The target is an amidase domain-containing protein from Peribacillus, and the binder is a nanobody of 121 residues.

Target sequence: SRNSFQYQSQNNDCTNFVSQILFAGGKSKKKPSPVPASTSNTKYWYSYMNNDGKVPTFKKSTSWINVSDFYAFWSKTQSTKASTSKKTLISYAKVGDVIQFKKDSATRYSHSMFVYEKSDGTLYLSGHTSNYLKKNFKNIDKKWVKYRVIKF

Starting nanobody: QVQLVESGGGSVQAGGSLRLSCAASGVTGKIIDMGWFRQAPGKQREFVAAIEWFDDGTYYADSVKGRFTITRDNAKNTMYLQMDSLKPEDTAVYYCNAFIYRRSGGLYDYWGQGTQVTVSS

In silico complex, binder last:
């Protein structure tokens, strides 16, 4: 079974990617002292690579890699809006924002993407280089039925 | 200016191995990840493999899993693709890609010129 410390790569890849972009764009980490290998406390947001000349190890808060915990951390300081209307969220979102996605059958949001372009009446989204094809928000997979934007 | 320079392409018989390299230069921001794409004649460019630059993720297309290994050397701003058990269907031009957040702001894709890999039956 899954818990906050054991994630399948396909479930966590998208939020980890988004967190890396936000950090590269200047957002500050928040970490406890001393830094544990992980924590599910959503007042923290961090990722660290420790390369002591051996195989690299990583310390990550669940808010860095998990869709729900990312939202719990960032919604405390960032404006957000949730809707089933793509039109509403295309109007609301700007380049640099994050969109999270929820499936029809789900109780939780389970996917995160970065808004890297706003043009032609739509948003173009990125979740990873392996998804190099630009994802047009208007044409997102029909399994996603509710969305939320986190502003940055 | 950001430049991506591929090397290591060539011809090999089926079952053989090749190692591709891609060196990034002129980067003034942060590399988010780097990856390899390939394009065979008459086909669309397709994803092969990717590696996160400051994290532990590696990703592979299903068609290459278990045969190809992507690695990186951050000190040299270089990534590598070890291609083992090559098949004729691996024949393509292989392109290096980097996803970079510029110091001036914004997230951009960069591409190399490509290197030819030819696998003879």
């Amino acid at each position: 079974s899954r818990n906050s410390f054991q994630y399948q790569s396909q479930n966590n890849d998208c939020t980890n990617f988004v967190s890396q972009i936000l950090f590269a764009g200047g957002k500050s980490k928040k970490k406890p002292s001393p830094v544990p290998a992980s924590t599910s406390n959503t007042k923290y947001w961090y990722s660290y690579m420790n390369n002591d000349g051996k195989v690299p190890t990583f310390k990550k808060s669940t808010s860095w890699i998990n869709v729900s915990d990312f939202y719990a951390f960032w919604s405390k300081t960032q404006s957000t809006k949730a809707s089933t209307s793509k039109k509403t969220l295309i109007s609301y979102a700007k380049v640099g924002d994050v969109i999270q996605f929820k499936k029809d059958s789900a109780t939780r949001y389970s996917h995160s993407m970065f808004v890297y372009e706003k043009s032609d009446g739509t948003l173009y989204l990125s979740g990873h280089t392996s998804n190099y094809l630009k994802k047009n928000f208007k044409n997102i997979d029909k399994k996603w039925v509710k969305y939320r934007v986190i502003k940055f | 200016q950001v430049q991506l320079v591929e090397s290591g392409g060539g011809s090999v018989q089926a079952g053989g191995s090749l190692r591709l390299s891609c060196a990034a230069s002129g980067v003034t921001g942060k590399i988010i990840d780097m990856g390899w794409f390939r394009q065979a004649p008459g086909k669309q460019r397709e994803f092969v493999a990717a590696i996160e630059w400051f994290d532990d993720g590696t990703y592979y297309a299903d068609s290459v899993k278990g045969r190809f290994t992507i690695t990186r050397d951050n000190a040299k701003n270089t990534m590598y693709l070890q291609m083992d058990s090559l098949k004729p269907e691996d024949t393509a031009v292989y392109y290096c890609n980097a996803f970079i957040y510029r110091r001036s702001g914004g997230l951009y894709d960069y591409w190399g010129q490509g290197t030819q890999v030819t696998v003879s039956s």

Residues are numbered sequentially along each chain, not by an antibody scheme. The site centres on a helical face of the target running from Asp13 to Gly25, with a loop around His128 and strand residues such as Lys60 and Phe114 nearby. All structures and changes in binding described here come from computation, and none from experiment. Each step edits the template, meaning the best design so far.

Q: The first step is p.Ile32Val/p.Glu52Tyr. In the starting nanobody, CDR1 Ile32 rests against the target's Phe17 and Ile21, while CDR2 Glu52 hydrogen bonds to its Asn16 and Gln20. What does this pair do?

A: It is predicted to improve binding greatly, and becomes the template. The nanobody shifts, and Tyr52 lies against the target's Tyr7, Asn16, Phe17, Gln20 and His128, hydrogen bonding to Asp13 and His128. Val32 meets target Gln20 and Ile21. The tyrosine ring probably helps by bridging helix and loop, though this step cannot separate the two edits.

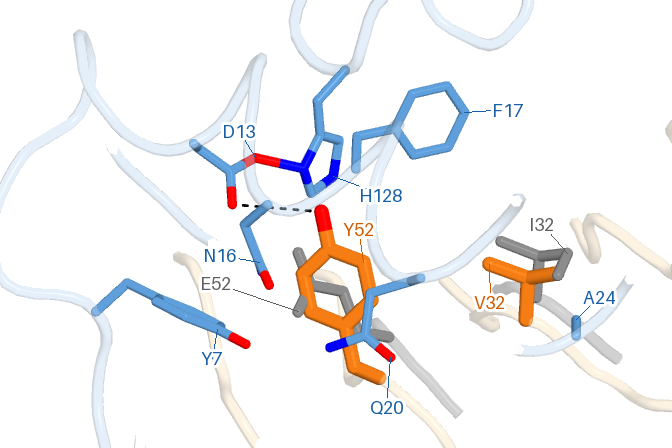
The edits p.Ile32Val/p.Glu52Tyr, with old side chains in gray, new ones in orange, and target residues including Asp13, Phe17, Gln20 and His128 in blue. Only one of the repeated predictions is pictured each time, with dashes for its possible hydrogen bonds; the text counts only contacts that most of the models share.

Q: Asp33 in CDR1 only brushes the target's Phe17, His128 and Tyr132. How does p.Asp33Ala fare?

A: Predicted binding is reduced. The pose moves, Ala33 just reaches target Thr129, and the binder's Tyr52 loses its hydrogen bond to target His128. A polar group here may help to position the nanobody against that loop.

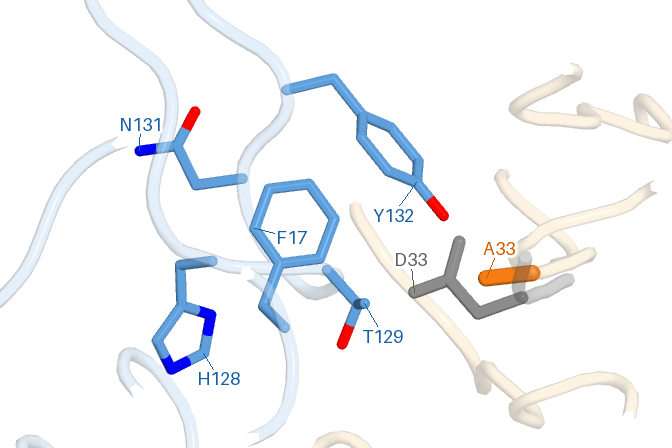
The edit p.Asp33Ala beside target Phe17, His128, Thr129 and Tyr132.

Q: Trp53 in CDR2 has no lasting contact with the target. What follows from p.Trp53Glu?

A: The edit is expected to reduce affinity sharply. Glu53 finds no steady partner either, but the binder's Tyr52, Asp55 and Thr58 all lose interactions with target Tyr7. The tryptophan may support the shape of CDR2.

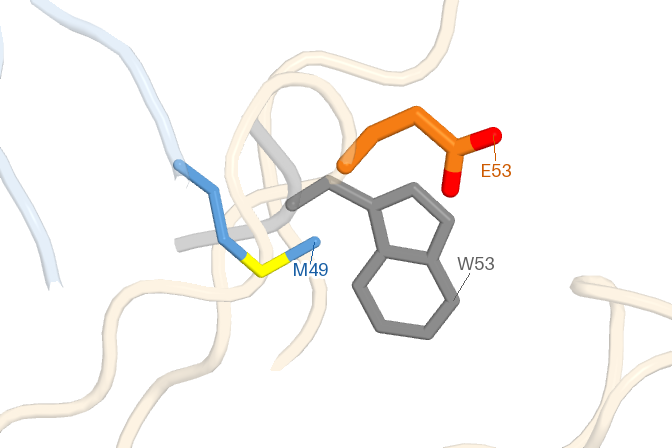
The edit p.Trp53Glu, with target Met49.

Q: On the binder, Asp33 lies lightly against target Phe17, His128 and Tyr132, and Gly57 against Phe5 and Tyr7. In CDR3, Phe99 contacts target Phe17 and Tyr132, and Tyr101 covers Ile21, Ala24 and Gly25. What comes of p.Asp33Asn/p.Gly57Ser/p.Phe99Asp/p.Tyr101Gly?

A: Together they are predicted to impair binding severely, and the nanobody can no longer be placed reliably. Taking two aromatic rings off a largely nonpolar helix face is a plausible cause, but no single edit can be blamed.

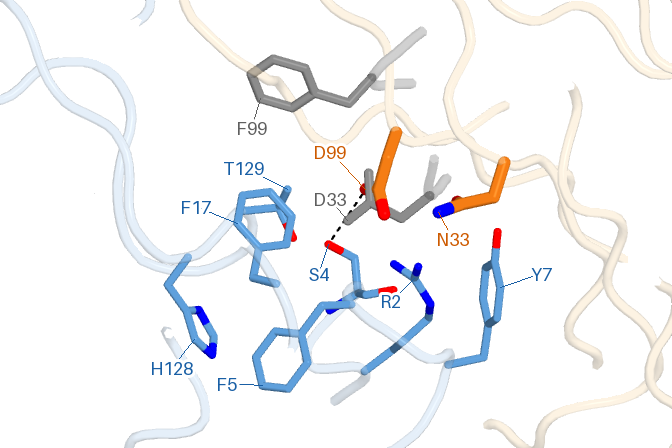
The edits p.Asp33Asn/p.Phe99Asp, with target residues including Phe17, His128 and Thr129.

Q: Gly57 in CDR2 grazes the target's Phe5 and Tyr7. What happens with p.Gly57Lys?

A: Predicted binding is much reduced. Lys57 forms a salt bridge with target Asp13, but the nanobody shifts and its Tyr52 loses the hydrogen bond to that same residue. There may be little room for a side chain here unless the interface rearranges.

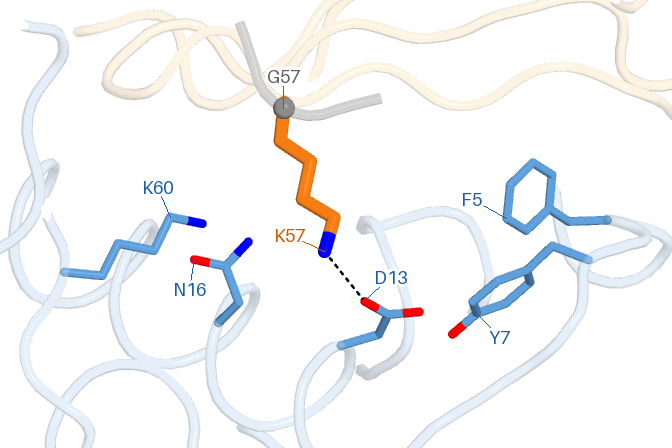
The edit p.Gly57Lys among target Phe5, Tyr7, Asp13, Asn16 and Lys60.

Q: The binder's Tyr101 sits on the target's Ile21, Ala24 and Gly25. How does p.Tyr101Glu compare with the template?

A: It is expected to reduce affinity greatly, and no dependable pose emerges. These target residues offer no positive partner for a carboxylate, which would probably be costly to bury against them.

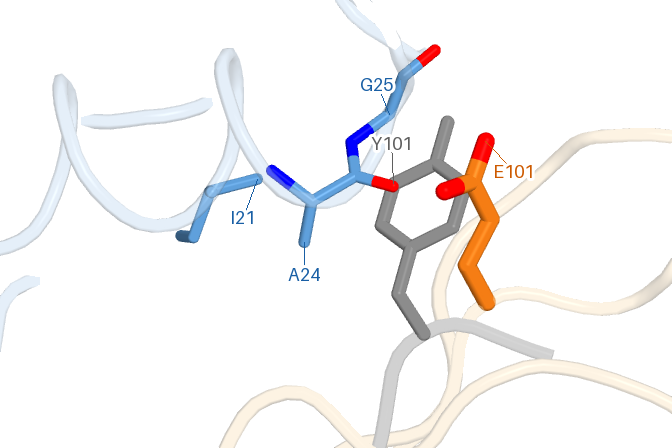
The edit p.Tyr101Glu, with target Ile21, Ala24 and Gly25.

Q: Tyr108 in CDR3 makes only glancing contact with target Tyr116. What is the effect of p.Tyr108Arg?

A: Predicted binding is improved, and the edit joins the template. Arg108 is just as marginal against Tyr116, while the framework's Phe37 gains contact with target Thr129. The contacts do not clearly explain the gain.

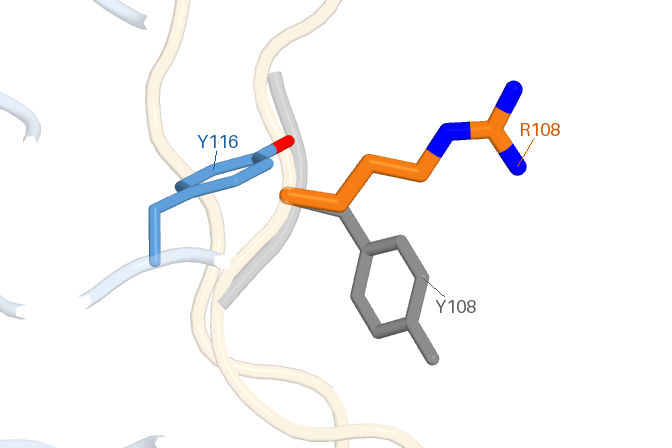
The edit p.Tyr108Arg near target Tyr116.

Q: Asp55 in CDR2 hydrogen bonds to the target's Tyr7, Gln20 and Ser47, leans on Phe58 and forms a salt bridge with Lys60. What does p.Asp55Gln do?

A: This edit is predicted to impair binding strongly. Gln55 still touches target Gln20 and hydrogen bonds to Ser47, but its other bonds are gone. The binder's Asp56 takes over the salt bridge with Lys60 without making up the loss, which suggests that the exact placement of the carboxylate matters.

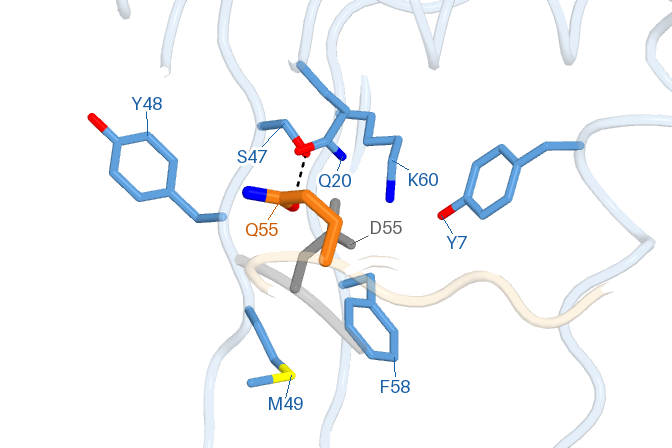
The edit p.Asp55Gln, with target residues including Tyr7, Gln20, Ser47 and Lys60.

Q: The binder's Gly57 now skims the target's Phe5, Tyr7 and Phe58. How does a small nonpolar side chain, p.Gly57Val, fare?

A: Predicted binding is reduced, and Val57 makes no persistent target contact. Since lysine also does worse here, the loop may rely on the small size or backbone freedom of glycine.

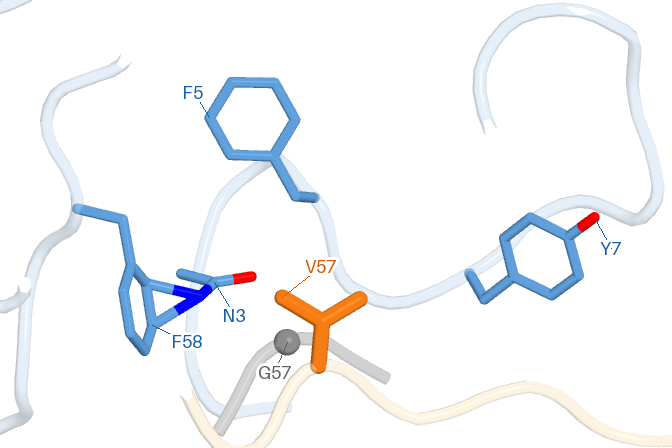
The edit p.Gly57Val, with target Asn3, Phe5, Tyr7 and Phe58.

Q: Tyr59 in CDR2 lies against the target's Tyr7 and Asp13, hydrogen bonding to the latter. What follows from p.Tyr59Met?

A: The edit is expected to enhance affinity and is carried forward. Met59 gives up the hydrogen bond but touches target Tyr7, Gln8, Ser9, Asp13 and Thr129, and the binder's Asp33 settles against target His128. A flexible chain may follow this surface better than a rigid ring.

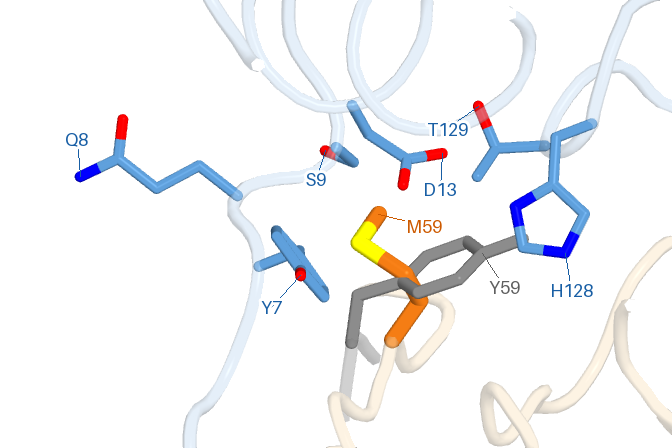
The edit p.Tyr59Met among target Tyr7, Gln8, Ser9, Asp13 and Thr129.

Q: The next step is p.Lys30Trp/p.Asp55Arg/p.Thr58Gly/p.Met59Val. The binder's Lys30 touches target Ala24, and Asp55 bonds to target Tyr7, Gln20 and Lys60. Thr58 pairs backbone to backbone with target Phe5 and Tyr7, and Met59 has the contacts just described. What is the result?

A: Predicted binding is greatly reduced, with no trustworthy placement of the nanobody. Arg55 would bring a positive charge toward target Lys60, a likely penalty, although the other edits may contribute.

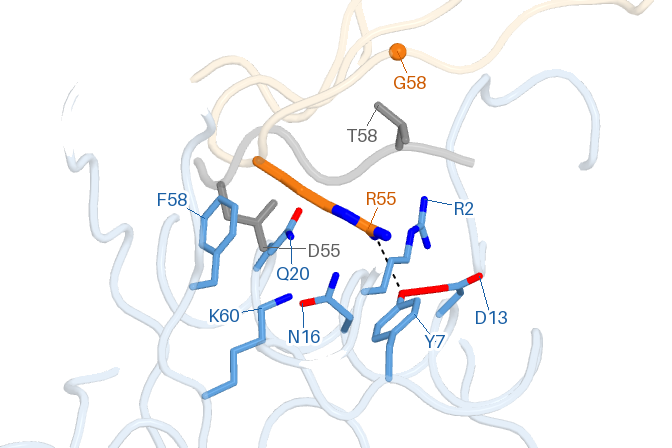
The edits p.Asp55Arg/p.Thr58Gly, with target residues including Tyr7, Gln20 and Lys60.

Q: Ser104 in CDR3 has no regular partner on the target. What does p.Ser104Gly do?

A: Predicted binding is essentially unchanged, and the template keeps its serine. Gly104 has no steady contact either, so this side chain seems to contribute little.

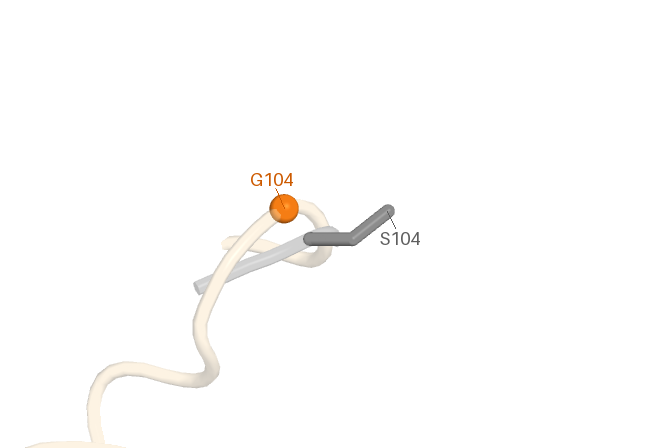
The edit p.Ser104Gly, with no target residue close enough to draw.

Q: The binder's Tyr52 nestles among target Tyr7, Asn16, Phe17, Gln20 and His128, with hydrogen bonds to Asp13 and His128. How does p.Tyr52Asp compare?

A: It is predicted to impair binding by a wide margin. Asp52 hydrogen bonds to target Asn16, Gln20 and His128, but the pose shifts and only the packing against Gln20 remains. Polar bonds alone apparently cannot replace the ring.

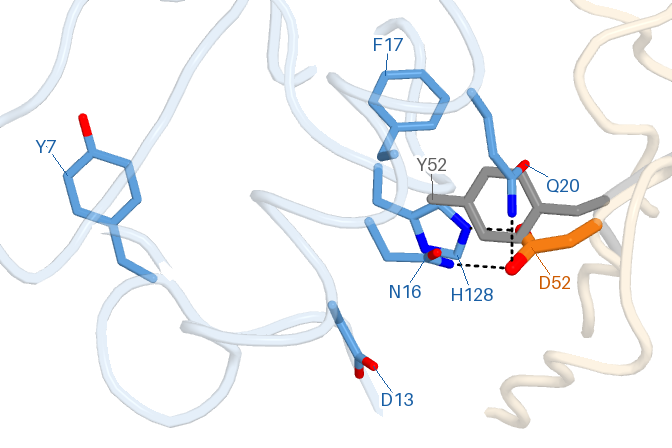
The edit p.Tyr52Asp, with target Asp13, Asn16, Phe17, Gln20 and His128.

Q: Tyr101 in CDR3 still covers the target's Ile21, Ala24 and Gly25. What about a larger ring, p.Tyr101Trp?

A: The change is expected to reduce affinity. Trp101 keeps those contacts, reaches target Phe114 and hydrogen bonds to the backbone of Ile21, while the binder's Met59 loses touch with target Gln8. The contacts offer no clear explanation, and show that touching more of the target need not help.

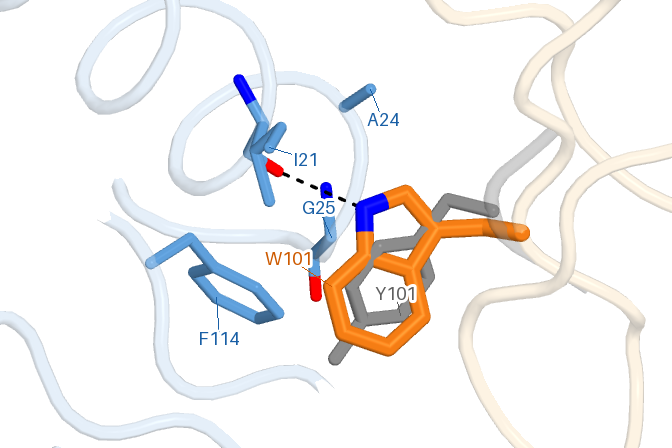
The edit p.Tyr101Trp, with target Ile21, Ala24, Gly25 and Phe114.

Q: The binder's Asp33 touches and hydrogen bonds to target His128, and Asp56 brushes target Ser4, Phe5 and Met49. Tyr101 lies on target Ile21, Ala24 and Gly25, and Arg103 has no stable contact. What comes of p.Asp33Ser/p.Asp56Gly/p.Tyr101Val/p.Arg103Gly?

A: The set is predicted to improve binding, and all four edits enter the template. Ser33 preserves the interactions with His128, Val101 rests on Ala24, Gly103 just reaches target Gly25, and Gly56 has no steady partner. Several contacts are lost, including those of the binder's Tyr52 and Asp55 with target Tyr7, while Tyr52 gains a hydrogen bond to the backbone of target Phe17. Smaller side chains may let the loops seat better, but the credit cannot be divided.

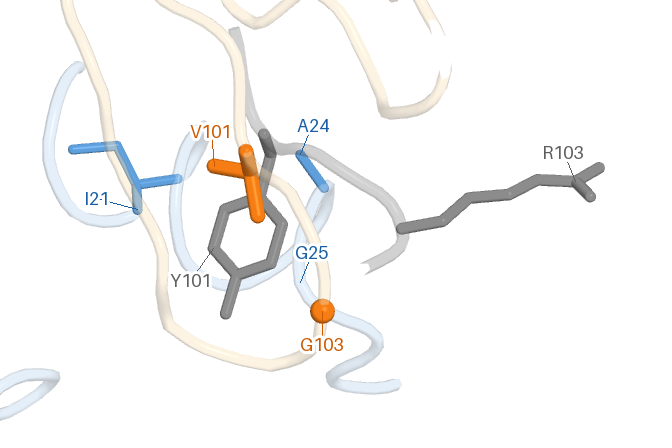
The edits p.Tyr101Val/p.Arg103Gly, with target Ile21, Ala24 and Gly25.

Q: Now the binder's Ser33 bonds to target His128, and Tyr52 spans the helix and that histidine. Ser104 has no lasting contact, and Gly105 grazes target Val95, Gly96 and Phe114. How does p.Ser33Ala/p.Tyr52Ala/p.Ser104Asn/p.Gly105Asp fare?

A: Predicted binding is severely reduced, and the pose becomes uncertain. Loss of the Tyr52 ring is a likely contributor, but alanine at position 33 is also unfavorable in an earlier step, and neither edit is isolated here.

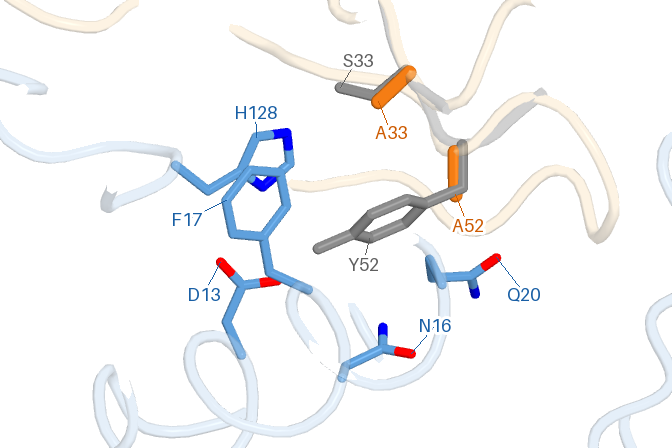
The edits p.Ser33Ala/p.Tyr52Ala laid onto the template's pose, with target Asp13, Asn16, Phe17, Gln20 and His128.

Q: The binder's Tyr52 hydrogen bonds to target Asp13, His128 and the Phe17 backbone, while Asp55 engages target Gln20, Ser47 and Lys60. What happens with p.Tyr52Arg/p.Asp55Ser?

A: The pair is expected to reduce affinity greatly, leaving no convincing arrangement of the complex. Removing both the ring and the salt bridge probably deprives CDR2 of its main holds.

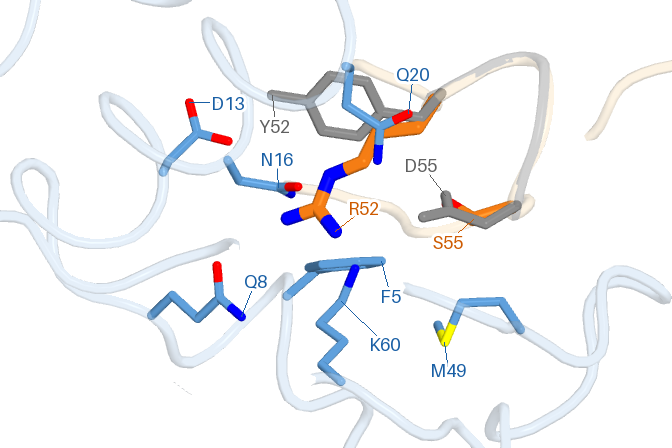
The edits p.Tyr52Arg/p.Asp55Ser laid onto the template's pose, with target residues including Asp13, Asn16, Gln20 and Lys60.

Q: The ring of the binder's Tyr52 contacts target Asn16, Phe17, Gln20 and His128. What does p.Tyr52Glu, which restores the starting residue, do in this template?

A: It is predicted to impair binding heavily. Glu52 holds only a hydrogen bond to target Asn16, the nanobody moves, and its Ser33 and Phe99 both lose target His128. This single edit supports the inference that tyrosine accounts for much of the gain in the first step.

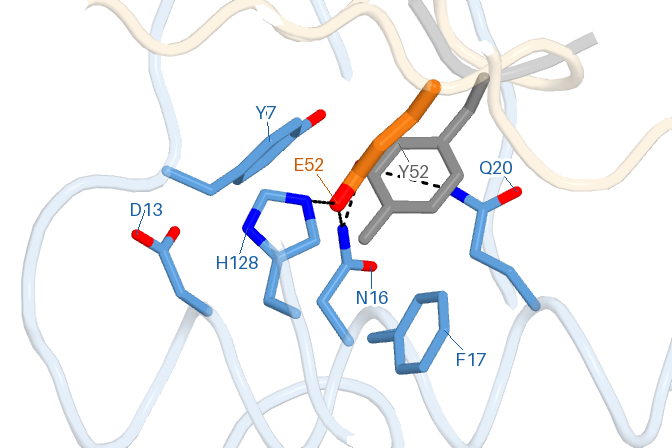
The edit p.Tyr52Glu among target Tyr7, Asp13, Asn16, Phe17, Gln20 and His128.

The best design overall carries p.Ile32Val/p.Asp33Ser/p.Glu52Tyr/p.Asp56Gly/p.Tyr59Met/p.Tyr101Val/p.Arg103Gly/p.Tyr108Arg. Its predicted binding is far better than that of the starting nanobody, and its interface is modelled with confidence.

Final sequence: QVQLVESGGGSVQAGGSLRLSCAASGVTGKIVSMGWFRQAPGKQREFVAAIYWFDGGTMYADSVKGRFTITRDNAKNTMYLQMDSLKPEDTAVYYCNAFIVRGSGGLRDYWGQGTQVTVSS

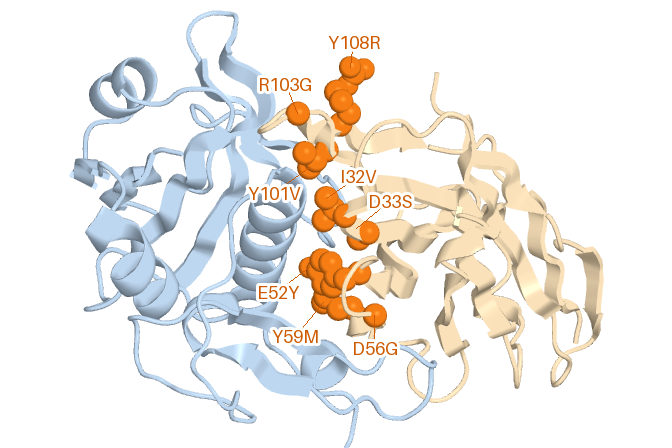
The whole final complex, with the target in pale blue, the binder in pale orange and the side chains that differ from the start as orange spheres.

The predictions favor a binder anchored through CDR2. Position 52 does best with tyrosine, whose ring and hydroxyl link the target's helix to His128, and position 55 with aspartate, which meets target Gln20, Ser47 and Lys60. Flexible methionine is preferred to tyrosine at 59, against target Asp13 and Thr129, and a small hydrogen-bonding side chain suits position 33, beside target His128.

Around these, the binder's nonpolar Val32, Phe54, Phe99, Val101 and Leu107 cover the target's helix from Phe17 to Ala24. Framework residues meet the target's loop from Thr129 to Leu133, and the binder's Asp109 pairs with target Lys134, though no step edits these framework positions or Asp109.

The predictions argue against charged residues at binder position 52, loss of the carboxylate at 55, alanine at 33, and glutamate or tryptophan at 101. They also favor keeping the binder's Trp53 and Gly57, which contact the target little but may hold CDR2 in shape.